A tryptophan sits in a loop of translation initiation factor 1A from Thermoprotei, with a phenylalanine close by and several arginines elsewhere in the site. A minibinder of 86 residues faces this surface with its second and third helices. The structures and outcomes below are a model's predictions, plausible but never checked by experiment.

Target: MGKKRKGEEEARELVLPTEEGQVICVVTEMIGANYVKVLCMDGRERKARIPGRMRRRVWINPKDVVLLGIWEFDNSKGDVLYKYSREERKKLIEMGYLDPSLLEFEGVT

Starting binder: QSLRQLQRQLRQQFRQLMRQYRQVYRLARRLKQQGRLSQQVAQRLVQLFMQILDVETQMIENGAISDEQEDEVDDAKEQTLEIHRQ

A model of the two together, with the target as the first chain:
Amino acid sequence: MGKKRKGEEEARELVLPTEEGQVICVVTEMIGANYVKVLCMDGRERKARIPGRMRRRVWINPKDVVLLGIWEFDNSKGDVLYKYSREERKKLIEMGYLDPSLLEFEGVT
Amino acid sequence: QSLRQLQRQLRQQFRQLMRQYRQVYRLARRLKQQGRLSQQVAQRLVQLFMQILDVETQMIENGAISDEQEDEVDDAKEQTLEIHRQ
């Protein structure tokens, strides 16, 4: 029996941008104590708030990949909803949800 | 001004803004349930929320915010989205 045919596991429960107003972004800069600048898969830069419940649990740095909830009343802004691990980032790229060119921004270095 | 004076002022600002925000939110929610929500009320809610966000950041930077207060801001953000959601 070929393990190659049976070795493919179902995708783990990867958090995906399935709701309207959600987008995957890359953190480009830390701004203020609880804000980040992000570059998103829709081509837009945004200012994103790190919610208090996340800020106390999760450390966010430039080059991190995050799920953003865009503010309906101000599309230039949003909340960080989730931070992806390195393994999750690889899966996002494989599945086409993240364009790896977003990780190649030169302005930070 | 001393750090403690600044912290006290920021906390007072926060409490005042949150009281105003909650008052407008209750009105906005009631009007929305009646199909009567105006742009003016919805915009006022956003204006208050943006002021709360500015104070929140200053409170974080100056060590003046509690976990409960940050949670209040998180909740206010969800309430503001709720009012503007179709």

Every substitution is in the binder, and each step is compared with the running best, initially the starting design.

## Step 1: Position 70

What does arginine in place of Glu70, on the third helix, do? Predicted affinity falls. The glutamate forms salt bridges with target Arg55 and Arg56, whereas arginine only lies against target Gly52 and probably repels those former partners. The binder's hydrogen bonds to target Asn34 also disappear.

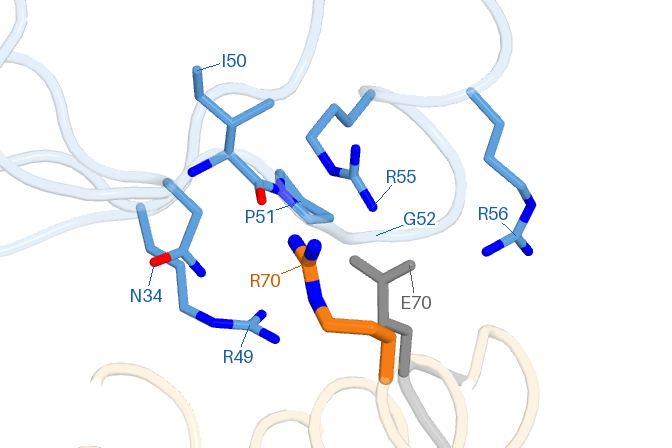
Arginine in place of Glu70 near target Gly52, Arg55 and Arg56, with the old side chain gray, the new one orange and target residues blue. In every panel, a dashed line is a polar contact in that particular model; only those that persist from model to model count as bonds in the text.

## Step 2: Position 86

Does methionine in place of Gln86, at the binder's tail, matter? The substitution is predicted to be neutral and is not kept. Glutamine only grazes target Glu72 and methionine finds no lasting partner, so little seems to be at stake, although binder Leu81 loses touch with target Trp71.

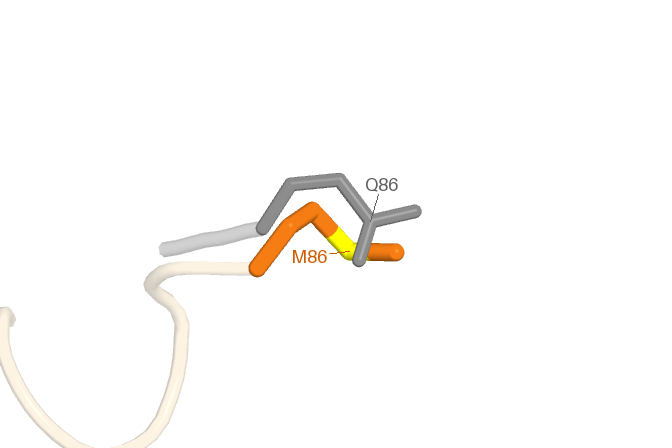
Methionine in place of Gln86, with no target residue near enough to draw.

## Step 3: Position 71

How does arginine in place of Asp71, on the third helix, fare? It ranks lower. Aspartate pairs with target Arg53 and Arg56, but arginine makes no steady contact, and binder Asp75 loses its bridge to Arg53 too. Positive charge seems ill suited to this basic patch.

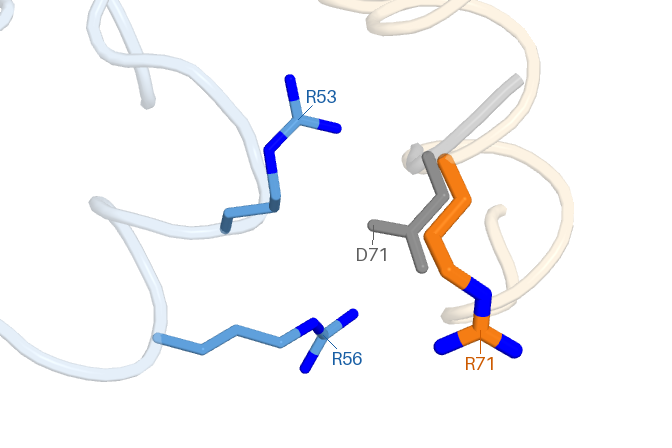
Arginine in place of Asp71, beside target Arg53 and Arg56.

## Step 4: Position 74

What about asparagine in place of Asp74, midway along the third helix? The variant is predicted to bind more weakly. Aspartate bridges to target Arg49 and Arg53, rests on Pro51 and accepts hydrogen bonds from the backbone of Gly52 and Arg53. Asparagine merely brushes Arg49 and Pro51. Since the side chains are similar in size, the missing charge is the likely cause.

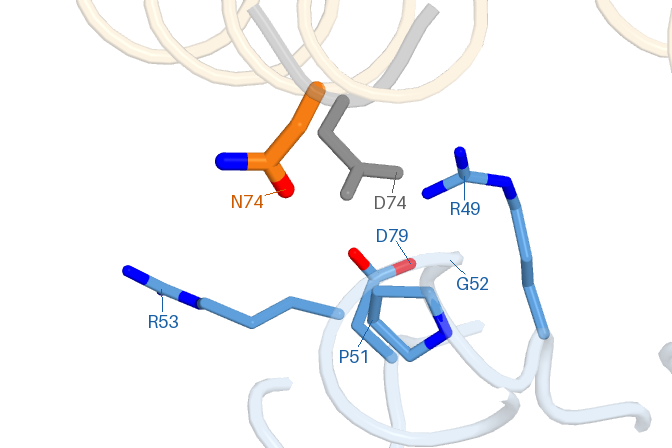
Asparagine in place of Asp74, among target Arg49, Pro51, Gly52 and Arg53.

## Step 5: Position 61

What follows from isoleucine in place of Glu61, on the second helix? Predicted affinity holds about level, and the running best stands. Glutamate skims target Gly32 and Ala33, and isoleucine skims only Ala33, which suggests a peripheral position.

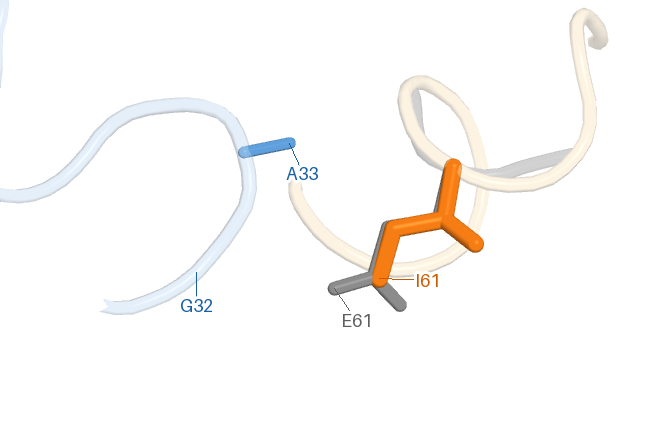
Isoleucine in place of Glu61, near target Gly32 and Ala33.

## Step 6: Positions 56 and 81

What happens with threonine in place of Glu56, on the second helix, and isoleucine in place of Leu81, on the third? The pair ranks higher and becomes the running best. Threonine gives up glutamate's hydrogen bond to target Asn34 and its salt bridge to Arg49. Isoleucine, like leucine, lies against target Trp71, Glu72 and Phe73, while binder Met50 leaves Phe73. These contacts do not explain the gain, and neither substitution can be credited alone.

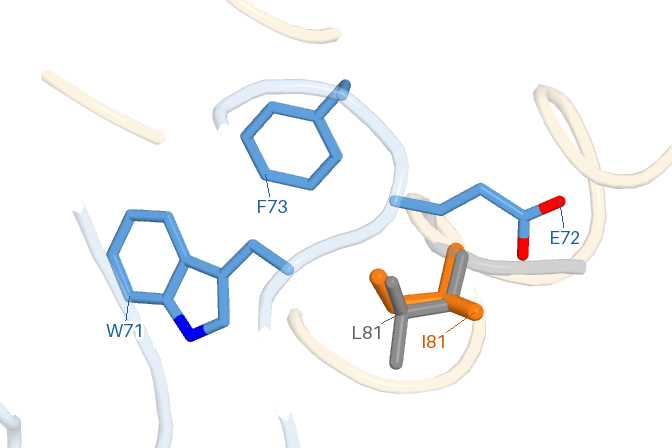
Isoleucine in place of Leu81, against target Trp71, Glu72 and Phe73.

## Step 7: Position 75

How does methionine in place of Asp75, on the third helix, compare? Predicted affinity falls sharply. The salt bridge to target Arg53 gives way to no stable contact, and binder Asp71 also lets go of Arg53. The two aspartates appear to hold that arginine cooperatively.

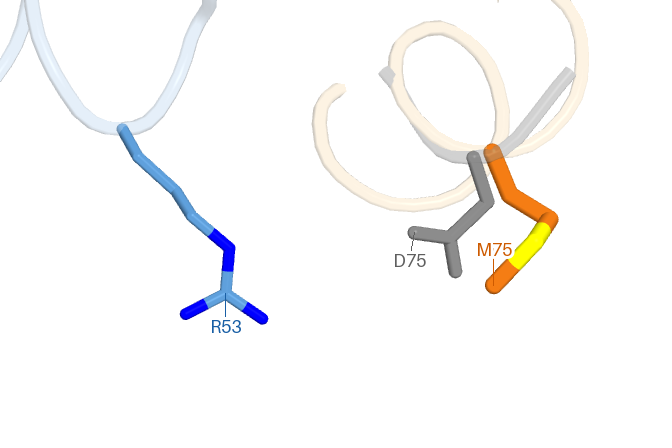
Methionine in place of Asp75, near target Arg53.

## Step 8: Positions 49 and 74

What comes of tyrosine in place of Phe49, on the second helix, with alanine in place of Asp74? The combination is predicted to be strongly deleterious, and the binder cannot be placed reliably. Tyrosine adds a hydroxyl to a ring that lay against target Phe73. Alanine removes the carboxylate that held target Arg49 and the Gly52–Arg53 backbone. Step 4 makes that loss a plausible cause, but tyrosine's share is unknown.

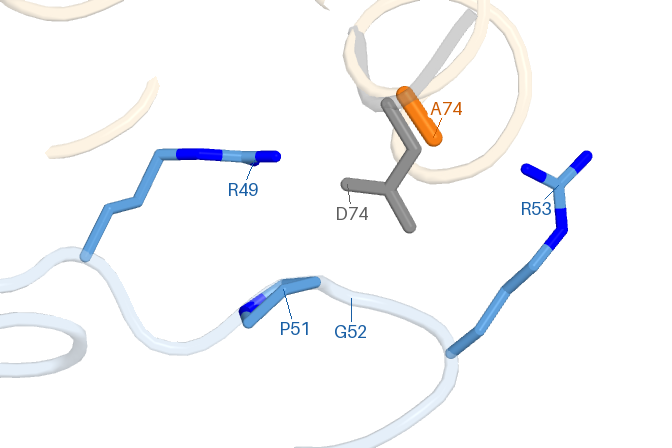
Alanine in place of Asp74, overlaid on the earlier pose near target Arg49, Pro51, Gly52 and Arg53.

## Step 9: Position 49

And leucine in place of Phe49? Predicted affinity rises, so leucine is carried forward. It keeps the contact with target Phe73, while binder Lys77 now reaches target Trp71 and comes near the like-charged Arg49. A smaller nonpolar side chain may let its neighbors settle more closely around the target's rings.

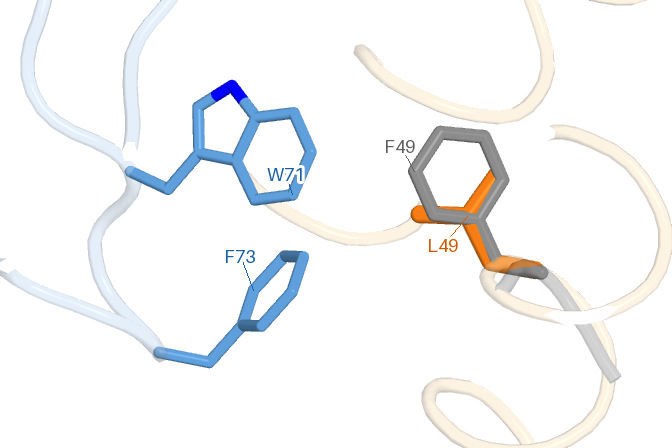
Leucine in place of Phe49, beside target Trp71 and Phe73.

## Step 10: Position 53

What is the effect of alanine in place of Leu53, on the second helix? The design ranks far lower and has no dependable binding pose. Leucine presses against target Trp71, and alanine's methyl group is probably too short to cover that ring.

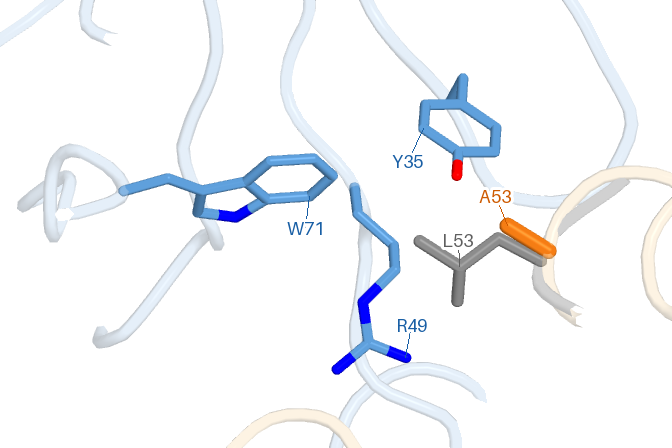
Alanine in place of Leu53, overlaid on the earlier pose near target Tyr35, Arg49 and Trp71.

## Step 11: Position 81

How does asparagine in place of Ile81 perform? It is predicted to bind more tightly and joins the running best. Isoleucine's packing across target Trp71, Glu72 and Phe73 gives way to contact with Glu72 and a hydrogen bond to its backbone, which may anchor the loop more precisely. Binder Lys77 also gains target Phe73 and moves clear of Arg49's charge, and binder Arg85 meets Glu72. Target Arg56 trades a salt bridge with binder Glu70 for a backbone hydrogen bond with Asp67.

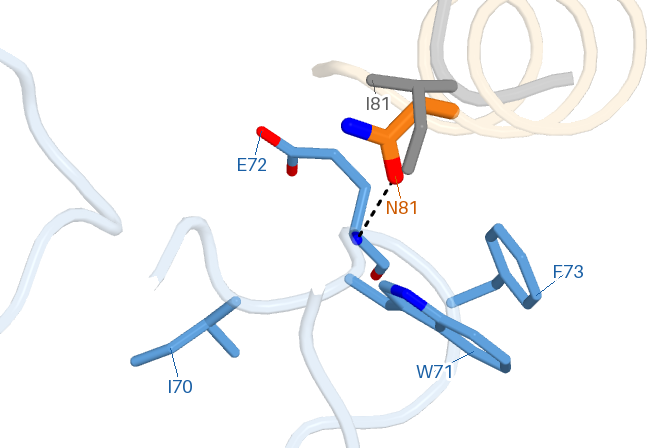
Asparagine in place of Ile81, alongside target Ile70, Trp71, Glu72 and Phe73.

## Step 12: Position 77

What changes with glutamine in place of Lys77, on the third helix? The rank hardly moves, and lysine stays. Glutamine still lies along target Arg49, Trp71 and Asp79, but lacks lysine's contact with Phe73 and salt bridge to Asp79. The positive charge therefore seems dispensable.

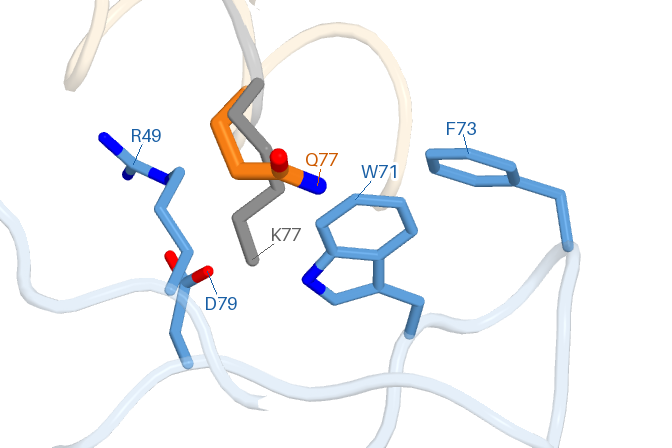
Glutamine in place of Lys77, among target Arg49, Trp71, Phe73 and Asp79.

## Step 13: Positions 53 and 74

What results from methionine in place of Leu53 together with tyrosine in place of Asp74? Predicted affinity falls steeply, leaving no trustworthy pose. Methionine puts a flexible chain where leucine met target Trp71, and tyrosine puts a bulky ring where aspartate held target Arg49 and the nearby backbone. This step cannot separate their effects.

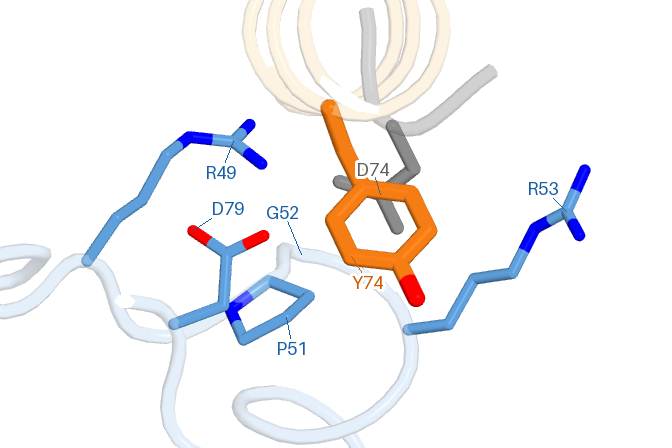
Tyrosine in place of Asp74, with target Arg49, Pro51, Gly52, Arg53 and Asp79.

## Step 14: Positions 77 and 80

How do aspartate in place of Lys77 and isoleucine in place of Thr80, both on the third helix, fare? Together they rank much lower, and the binding pose becomes uncertain. Aspartate is shorter than lysine or glutamine and may repel target Asp79. Isoleucine adds bulk where threonine touched target Phe73. Either could be responsible.

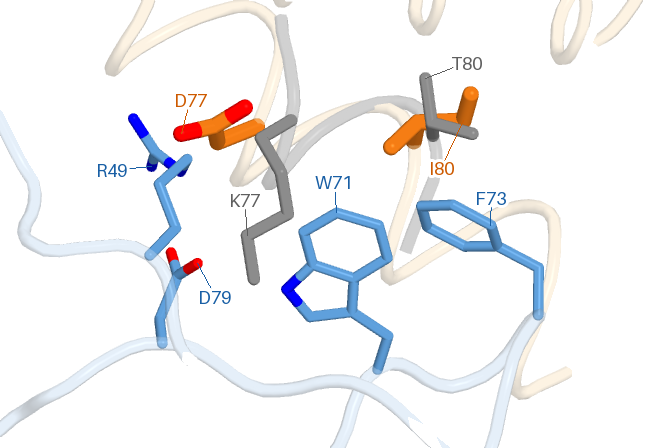
Aspartate in place of Lys77 and isoleucine in place of Thr80, overlaid on the earlier pose near target Arg49, Trp71, Phe73 and Asp79.

## Step 15: Position 74

What does tyrosine in place of Asp74 do alone? It is predicted to be severely deleterious, with no convincing pose. The ring presumably cannot reproduce the carboxylate's grip on target Arg49 and the Gly52–Arg53 backbone. This substitution could account for step 13 by itself, leaving methionine at position 53 unjudged.

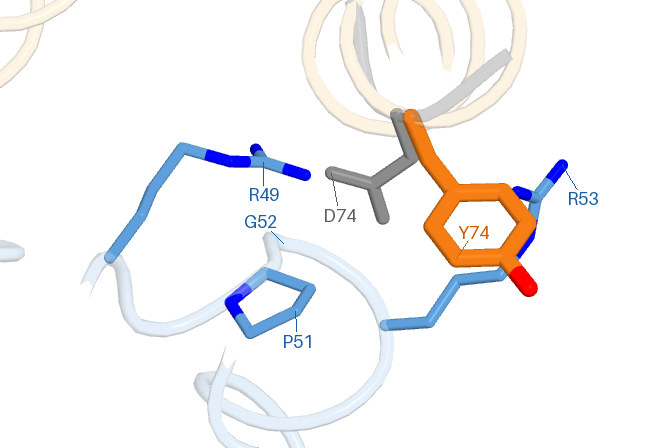
Tyrosine in place of Asp74, overlaid on the earlier pose near target Arg49, Pro51, Gly52 and Arg53.

## Step 16: Positions 60 and 67

What about tyrosine in place of Ile60, on the second helix, and tryptophan in place of Asp67, on the third? The pair is predicted to be neutral and is not adopted. Tyrosine keeps isoleucine's contacts with target Ala33, Asn34 and Arg55. Tryptophan rests on target Arg56 without aspartate's salt bridge or hydrogen bond, but binder Glu70 regains its bridge to that arginine, perhaps compensating.

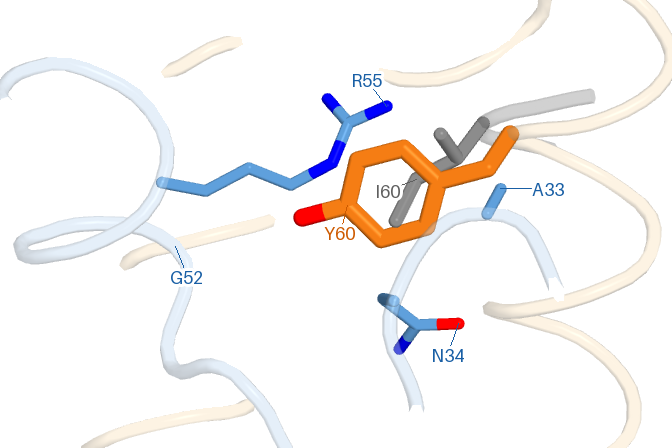
Tyrosine in place of Ile60, near target Ala33, Asn34, Gly52 and Arg55.

## What the target wants

The best design overall comes from step 11 and carries Leu49, Thr56 and Asn81. It ranks far higher than the start, and its interface is predicted with confidence.

Final binder: QSLRQLQRQLRQQFRQLMRQYRQVYRLARRLKQQGRLSQQVAQRLVQLLMQILDVTTQMIENGAISDEQEDEVDDAKEQTNEIHRQ

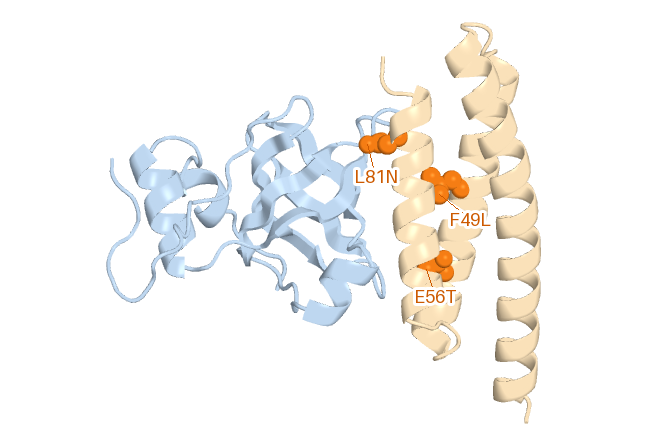
The final complex, with the target pale blue, the binder pale orange and side chains that differ from the start shown as orange spheres.

The predictions favor acidic side chains at binder positions 70, 71, 74 and 75, facing target Arg49, Arg53, Arg55 and Arg56. Asp74 also holds the target's backbone, and even asparagine is a poorer fit there. Around the target's rings, they favor leucine over alanine at binder position 53, against Trp71, and leucine over phenylalanine at 49, against Phe73. Asparagine suits binder position 81, where it bonds to the backbone of target Glu72, and either lysine or glutamine serves at 77.

Binder positions 61 and 86 appear tolerant, as do 60 and 67 when changed together. The predictions argue against removing or reversing the charges at 70, 71, 74 and 75, shrinking Leu53 to alanine, or combining aspartate at 77 with isoleucine at 80.